# Mutating a nanobody against a myotubularin phosphatase domain-containing protein

The target is a myotubularin phosphatase domain-containing protein from Amniota.

Target sequence: MKTTEWRLSYVNKEFSVCSSYPPVVIVPESVSDDELRRVATFRQGGRFPVLSYYHTKNKMVIMRSSQPLTGTNGRRCREDEKLINATLRHGFRGYIIDTRSLNVAQQARAKGGGFEQEVHYPMWRRIHKCIERPVWTSWLPTATIHIIVKL

Starting nanobody, numbered sequentially along the chain: QVQLVESGGGLVQAGGSLRLSCAASGRTDGIFAMGWFRQAQGKEREFVATIFNIAGLTYYTNSVKGRFTISRDDATNTVYLQMNSLKPEDTAIYYCAAAEGLPGPPFGSPSAYFYWGQGTQVTVSS

All structures and binding outcomes here are computed predictions, and none comes from an experiment.

## Round 1: p.Pro103Ser and p.Ala112Gln

With p.Pro103Ser and p.Ala112Gln in the binder's CDR3, computed binding goes up, and this becomes the working design. Pro103 grazes target Pro22 and Arg64, whereas Ser103 grazes target Trp136. Position 112 has no lasting contact either way. Binder Leu102 gains a backbone hydrogen bond to target Ser52, while binder Phe32 leaves target Ile26. Removing proline may let the loop settle, but neither mutation is tested alone.

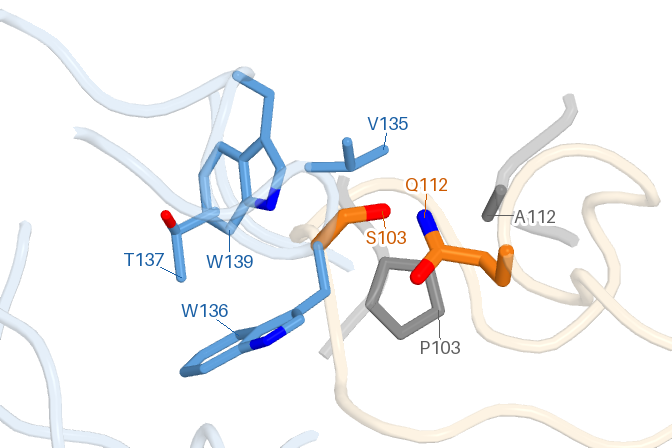
Mutations p.Pro103Ser and p.Ala112Gln, with old side chains gray, new ones orange, and target Val135, Trp136, Thr137 and Trp139 blue. These views use one predicted model apiece and draw its polar contacts as dashes; some don't hold up in repeat predictions, and the text doesn't count them.

## Round 2: p.Leu102Phe

The CDR3 mutation p.Leu102Phe leaves predicted binding about level and is not kept. Phe102 adds packing against target Tyr53 and retains a hydrogen bond to target Ser52, but loses leucine's backbone-to-backbone pairing with that serine. The two effects may cancel.

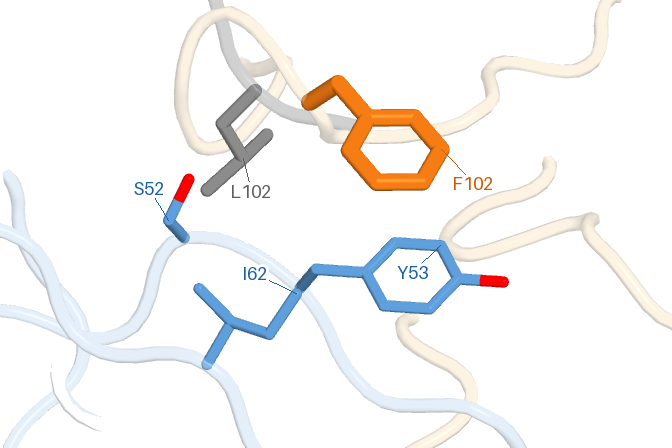
Mutation p.Leu102Phe near target Ser52, Tyr53 and Ile62, with the old binder overlaid on the new pose.

## Round 3: p.Asp29Leu and p.Asn53Pro

Combining p.Asp29Leu in CDR1 with p.Asn53Pro in CDR2 gives a large predicted loss, so both are dropped. Beforehand, binder Asp29 contacts target His55 and Lys57, and binder Asn53 hydrogen-bonds to the backbone of target Tyr54. The mutant cannot be placed reliably on the target. Losing the charge beside the lysine could matter, as could proline's restriction of the loop.

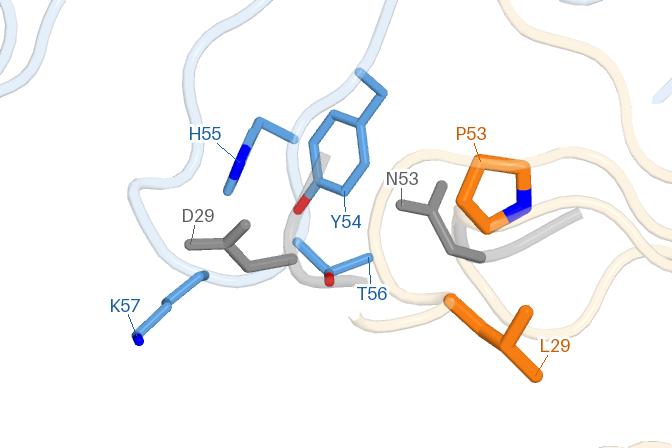
Mutations p.Asp29Leu and p.Asn53Pro with target Tyr54, His55, Thr56 and Lys57.

## Round 4: p.Gly30Val, p.Tyr59Phe and p.Gly101Tyr

Carrying p.Gly30Val, p.Tyr59Phe and p.Gly101Tyr, one in each CDR, the binder is predicted to bind much more weakly. The working design stands. Binder positions 30 and 101 still only brush the target around Tyr53, and Phe59 keeps tyrosine's packing against target Tyr10 and Val24. Binder Asp29 loses target Lys57, but these modest changes do not explain so large a drop.

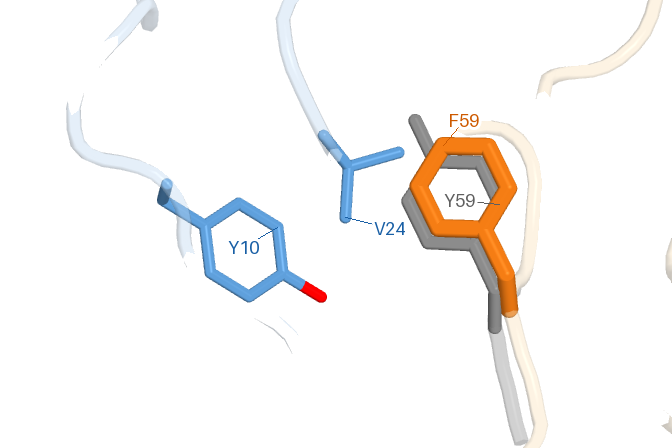
Mutation p.Tyr59Phe beside target Tyr10 and Val24.

## Round 5: p.Phe52Leu and p.Ile54Leu

After p.Phe52Leu and p.Ile54Leu in CDR2, computed binding goes down, and neither is retained. Binder Phe52 rests on target Ile26, which the smaller leucine hardly reaches. Binder Leu54 keeps target Trp6 and Tyr54 but loses Leu51. Binder Phe32 also sheds packing and Asn53 loses its hydrogen bond, suggesting that shape matters here as well as hydrophobicity.

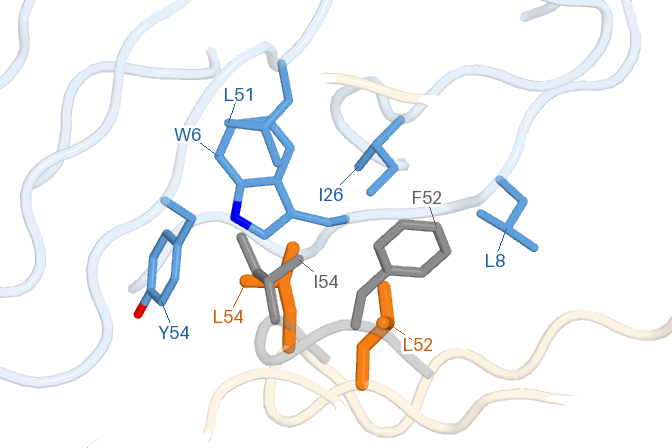
Mutations p.Phe52Leu and p.Ile54Leu among target Trp6, Leu8, Ile26, Leu51 and Tyr54.

## Round 6: p.Leu57Arg and p.Tyr59Phe

The CDR2 pair p.Leu57Arg and p.Tyr59Phe sends computed binding sharply down and is discarded. Binder Leu57 normally lies against target Trp6, Arg7, Leu8 and Ile26, with binder Tyr59 on target Tyr10 and Val24. No trustworthy pose emerges for the mutant. Arginine plausibly clashes with a greasy patch that already holds a positive charge, though losing tyrosine's hydroxyl may contribute.

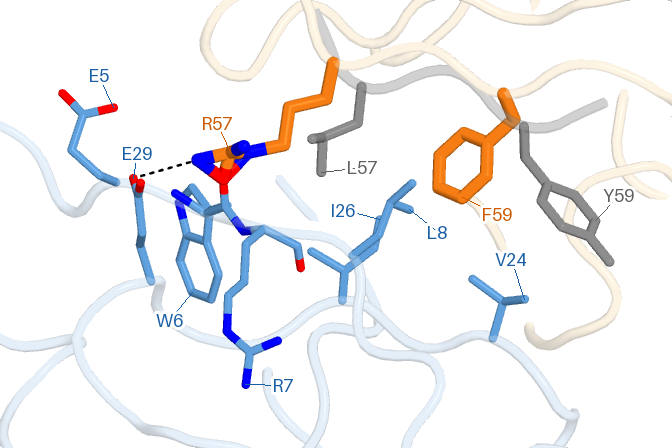
Mutations p.Leu57Arg and p.Tyr59Phe with target residues including Trp6, Arg7, Leu8, Val24 and Ile26.

## Round 7: p.Tyr59Ser

On its own, p.Tyr59Ser in CDR2 brings a predicted loss, so tyrosine stays. Its ring covers target Tyr10 and Val24, while serine only skims target Leu8 and Tyr10. A hydrogen bond from binder Leu102 to target Ser52 also disappears. Serine is probably too small and polar for this surface.

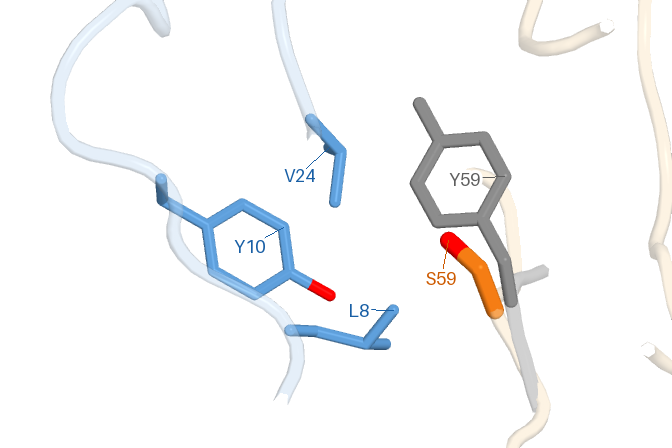
Mutation p.Tyr59Ser beside target Leu8, Tyr10 and Val24.

## Round 8: p.Pro105Trp and p.Phe114Leu

With p.Pro105Trp and p.Phe114Leu in CDR3, computed binding hardly moves, and the working design is unchanged. Pro105 only grazes target Pro22, whereas Trp105 packs against target Pro22, Val50, Leu51 and Trp139. Position 114 makes no stable contact before or after. Binder Asp29 loses target Lys57 and binder Leu102 loses a hydrogen bond to target Ser52, which may offset the added packing.

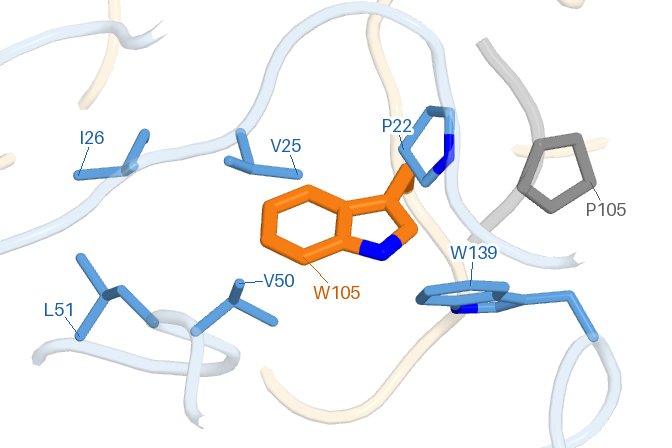
Mutation p.Pro105Trp near target Pro22, Val50, Leu51 and Trp139, with the old binder overlaid on the new pose.

## Round 9: p.Phe114Val

Making p.Phe114Val in CDR3 has no clear effect on predicted binding, and phenylalanine remains. Neither side chain touches the target consistently, which probably explains the tolerance.

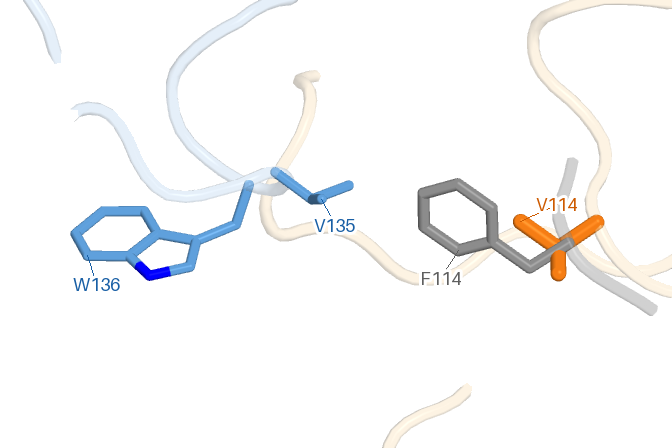
Mutation p.Phe114Val with target Val135 and Trp136.

## Round 10: p.Ile54Val

The CDR2 variant p.Ile54Val is predicted to bind about as tightly as the working design and is not adopted. Valine preserves the contacts with target Trp6, Leu51 and Tyr54, and binder Phe107 gains target Val25 and Ile26. Unlike leucine in round 5, valine shares isoleucine's beta branching, which may preserve the fit.

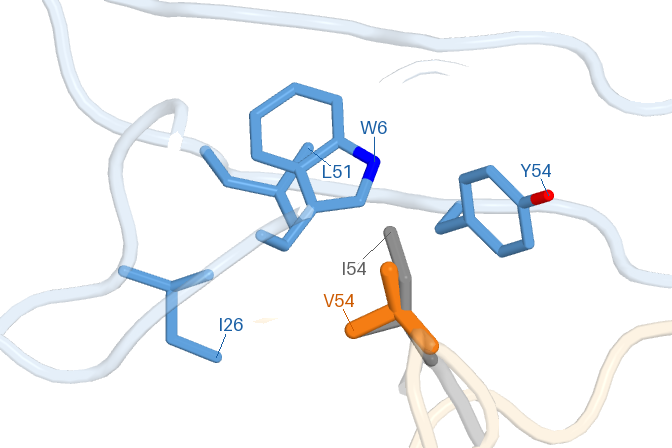
Mutation p.Ile54Val among target Trp6, Ile26, Leu51 and Tyr54.

## Round 11: p.Pro105Arg

The CDR3 mutation p.Pro105Arg produces a large predicted gain and joins the working design. Its own contacts do not explain this: proline grazes target Pro22, and arginine merely grazes Pro22 and Ser138. Elsewhere, binder Phe32, Ala55 and Pro106 gain packing against target Ile26, Trp6 and Pro22, respectively, although Phe32 leaves target Tyr53. The benefit may be indirect. Simply removing proline seems insufficient, since the tryptophan variant in round 8 shows no gain.

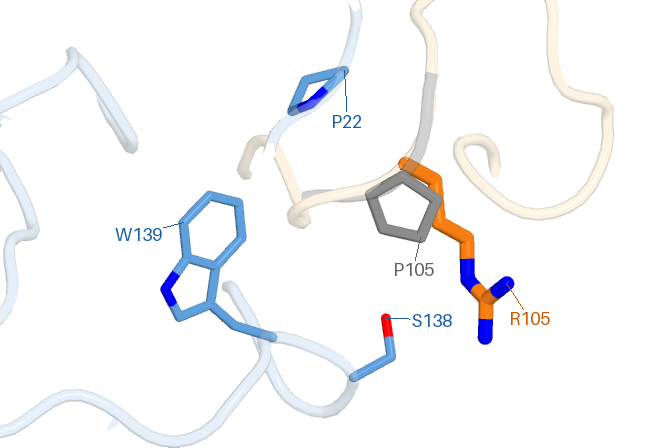
Mutation p.Pro105Arg near target Pro22, Ser138 and Trp139.

## Round 12: p.Asp29Glu

With p.Asp29Glu in CDR1, computed binding holds steady, so aspartate stays. Asp29 packs against target His55 and Lys57 and forms a salt bridge with the lysine. Glu29 instead makes a backbone hydrogen bond to that histidine, suggesting the salt bridge is dispensable.

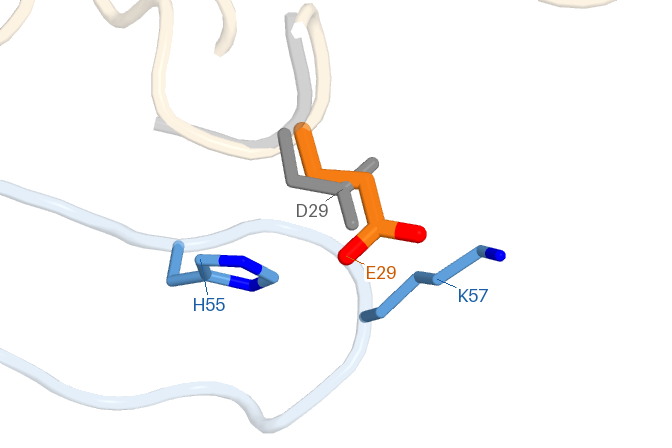
Mutation p.Asp29Glu beside target His55 and Lys57.

## Round 13: p.Phe32Arg

Introducing p.Phe32Arg in CDR1 causes a large predicted loss, and it is rejected. Phe32 sits against target Ile26, Leu51 and Tyr54. Arginine hydrogen-bonds to target Tyr53 and the Tyr54 backbone but abandons both aliphatic residues. The pose shifts, and binder Asp29 and Ala55 lose their packing. New polar bonds apparently cannot replace the ring's hydrophobic fit.

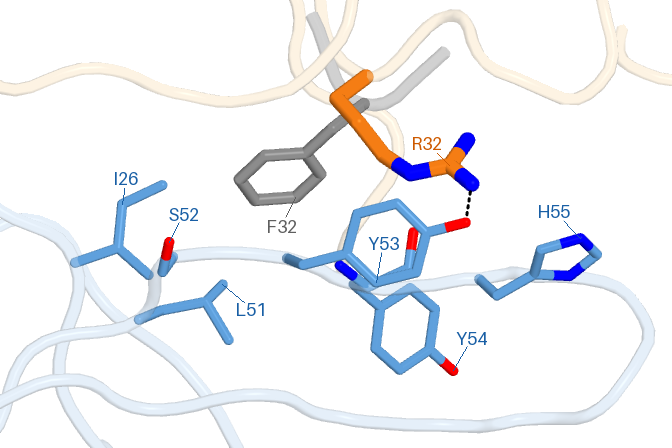
Mutation p.Phe32Arg with target Ile26 and Leu51 through His55.

## Round 14: p.Gly30Asn, p.Asn53Ala and p.Leu102Phe

Carrying p.Gly30Asn, p.Asn53Ala and p.Leu102Phe, one in each CDR, the binder is predicted to bind more tightly and becomes the working design. Asn30 packs against target Tyr53, which glycine only brushes. Binder position 53 trades target Thr56 for Tyr54, while binder Asp29 gains hydrogen bonds to target His55 and Thr56. Binder Phe32 and Ala55 lose some packing.

Phe102 keeps leucine's backbone pairing with target Ser52, reaches the nonpolar target residues Pro22, Val25 and Val50, and adds a backbone hydrogen bond to target Arg64. That looks favorable, but the same mutation is neutral in round 2, so it cannot take sole credit.

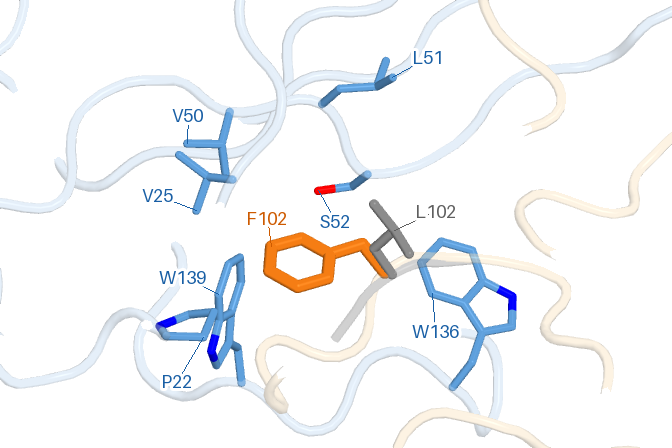
Mutation p.Leu102Phe among target residues including Pro22, Val25, Val50 and Ser52.

## Round 15: p.Gly101Arg, p.Pro106Gly and p.Phe107Val

Together, p.Gly101Arg, p.Pro106Gly and p.Phe107Val in CDR3 drive computed binding far down, and none is kept. Arg101 packs against target Trp136, which glycine only skims, but brings its positive charge close to target Arg64. Gly106 loosens the contact with target Pro22, and Val107 gives up target Val24 and Ile26. Repulsion and lost packing could both contribute.

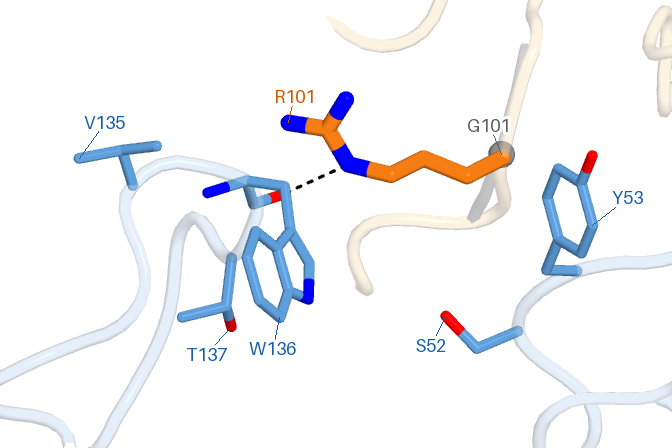
Mutation p.Gly101Arg near target Ser52, Tyr53, Val135, Trp136 and Thr137.

## Round 16: p.Ala55Leu and p.Leu57Phe

Enlarging two CDR2 side chains through p.Ala55Leu and p.Leu57Phe yields a large predicted loss, leaving the working design as it is. Ala55 scarcely reaches target Trp6, while leucine packs against Trp6 and Thr3. Phe57 keeps target Trp6 and Arg7 but swaps Ile26 for Leu8. Binder Tyr59, Phe102 and Phe107 lose target Leu8, Val25 and Ile26, respectively, so the extra bulk may unseat the wider interface.

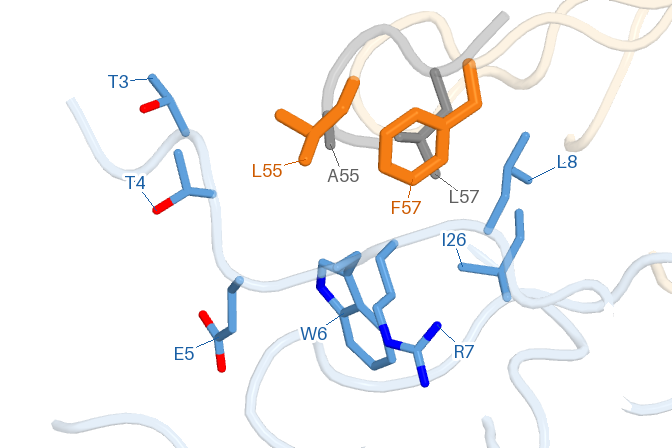
Mutations p.Ala55Leu and p.Leu57Phe with target Thr3 through Leu8 and Ile26.

## Round 17: p.Phe102Trp and p.Gly104Phe

With p.Phe102Trp and p.Gly104Phe in CDR3, the binder is predicted to bind more weakly, and both are dropped. Trp102 retains phenylalanine's packing and its pairing with target Ser52 but loses the hydrogen bond to target Arg64. Phe104 replaces glycine's glancing contacts with packing against target Tyr21, Val50, Arg64 and Leu140. The lost bond or reduced loop flexibility may outweigh that added surface.

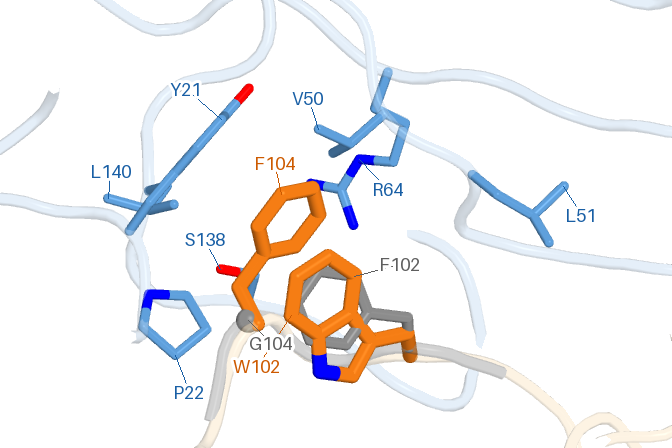
Mutations p.Phe102Trp and p.Gly104Phe near target Tyr21, Pro22, Val50, Arg64 and Leu140.

## The final design and what the target wants

The best design comes from round 14 and carries p.Gly30Asn, p.Asn53Ala, p.Leu102Phe, p.Pro103Ser, p.Pro105Arg and p.Ala112Gln. It is predicted to bind far more tightly than the starting nanobody, with a confidently modelled interface.

Final sequence: QVQLVESGGGLVQAGGSLRLSCAASGRTDNIFAMGWFRQAQGKEREFVATIFAIAGLTYYTNSVKGRFTISRDDATNTVYLQMNSLKPEDTAIYYCAAAEGFSGRPFGSPSQYFYWGQGTQVTVSS

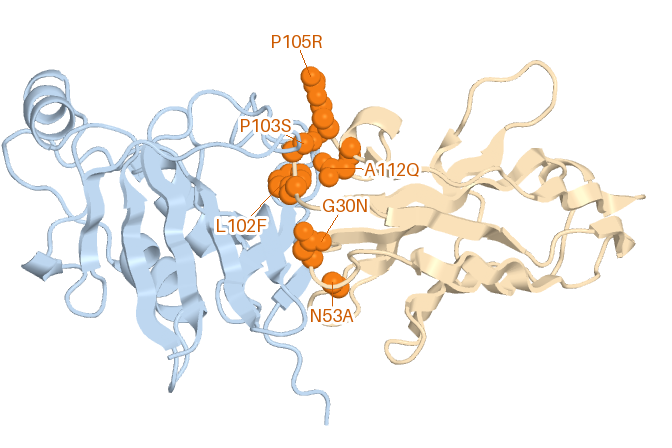
The whole final complex, with the target pale blue, the binder pale orange, and side chains that differ from the start as orange spheres.

The predictions favor closely fitted hydrophobic side chains over target Trp6, Tyr10, Val24, Ile26, Leu51 and Tyr54. On the binder, that means aromatic Phe32, Phe52, Tyr59 and Phe107, leucine at 57, and isoleucine or valine at 54. Single mutations support this at 32, 54 and 59, while the rest is inferred from combinations.

In CDR3, they favor Arg105, the only large gain traced to one mutation, and leucine or phenylalanine at 102 with its backbone paired to target Ser52. At the polar edge, binder position 29 accepts either acidic residue beside target His55. Binder Asn30 and Ala53 are favored as a set with Phe102.

The predictions argue against arginine at binder position 32 and, less certainly, at 57 or 101, where it would lie near a target arginine. They also discourage shrinking Tyr59 to serine and enlarging 55 and 57 together. Extra bulk repeatedly adds contacts without raising computed binding, so the favored approach is to preserve the packing and backbone bonds already in place.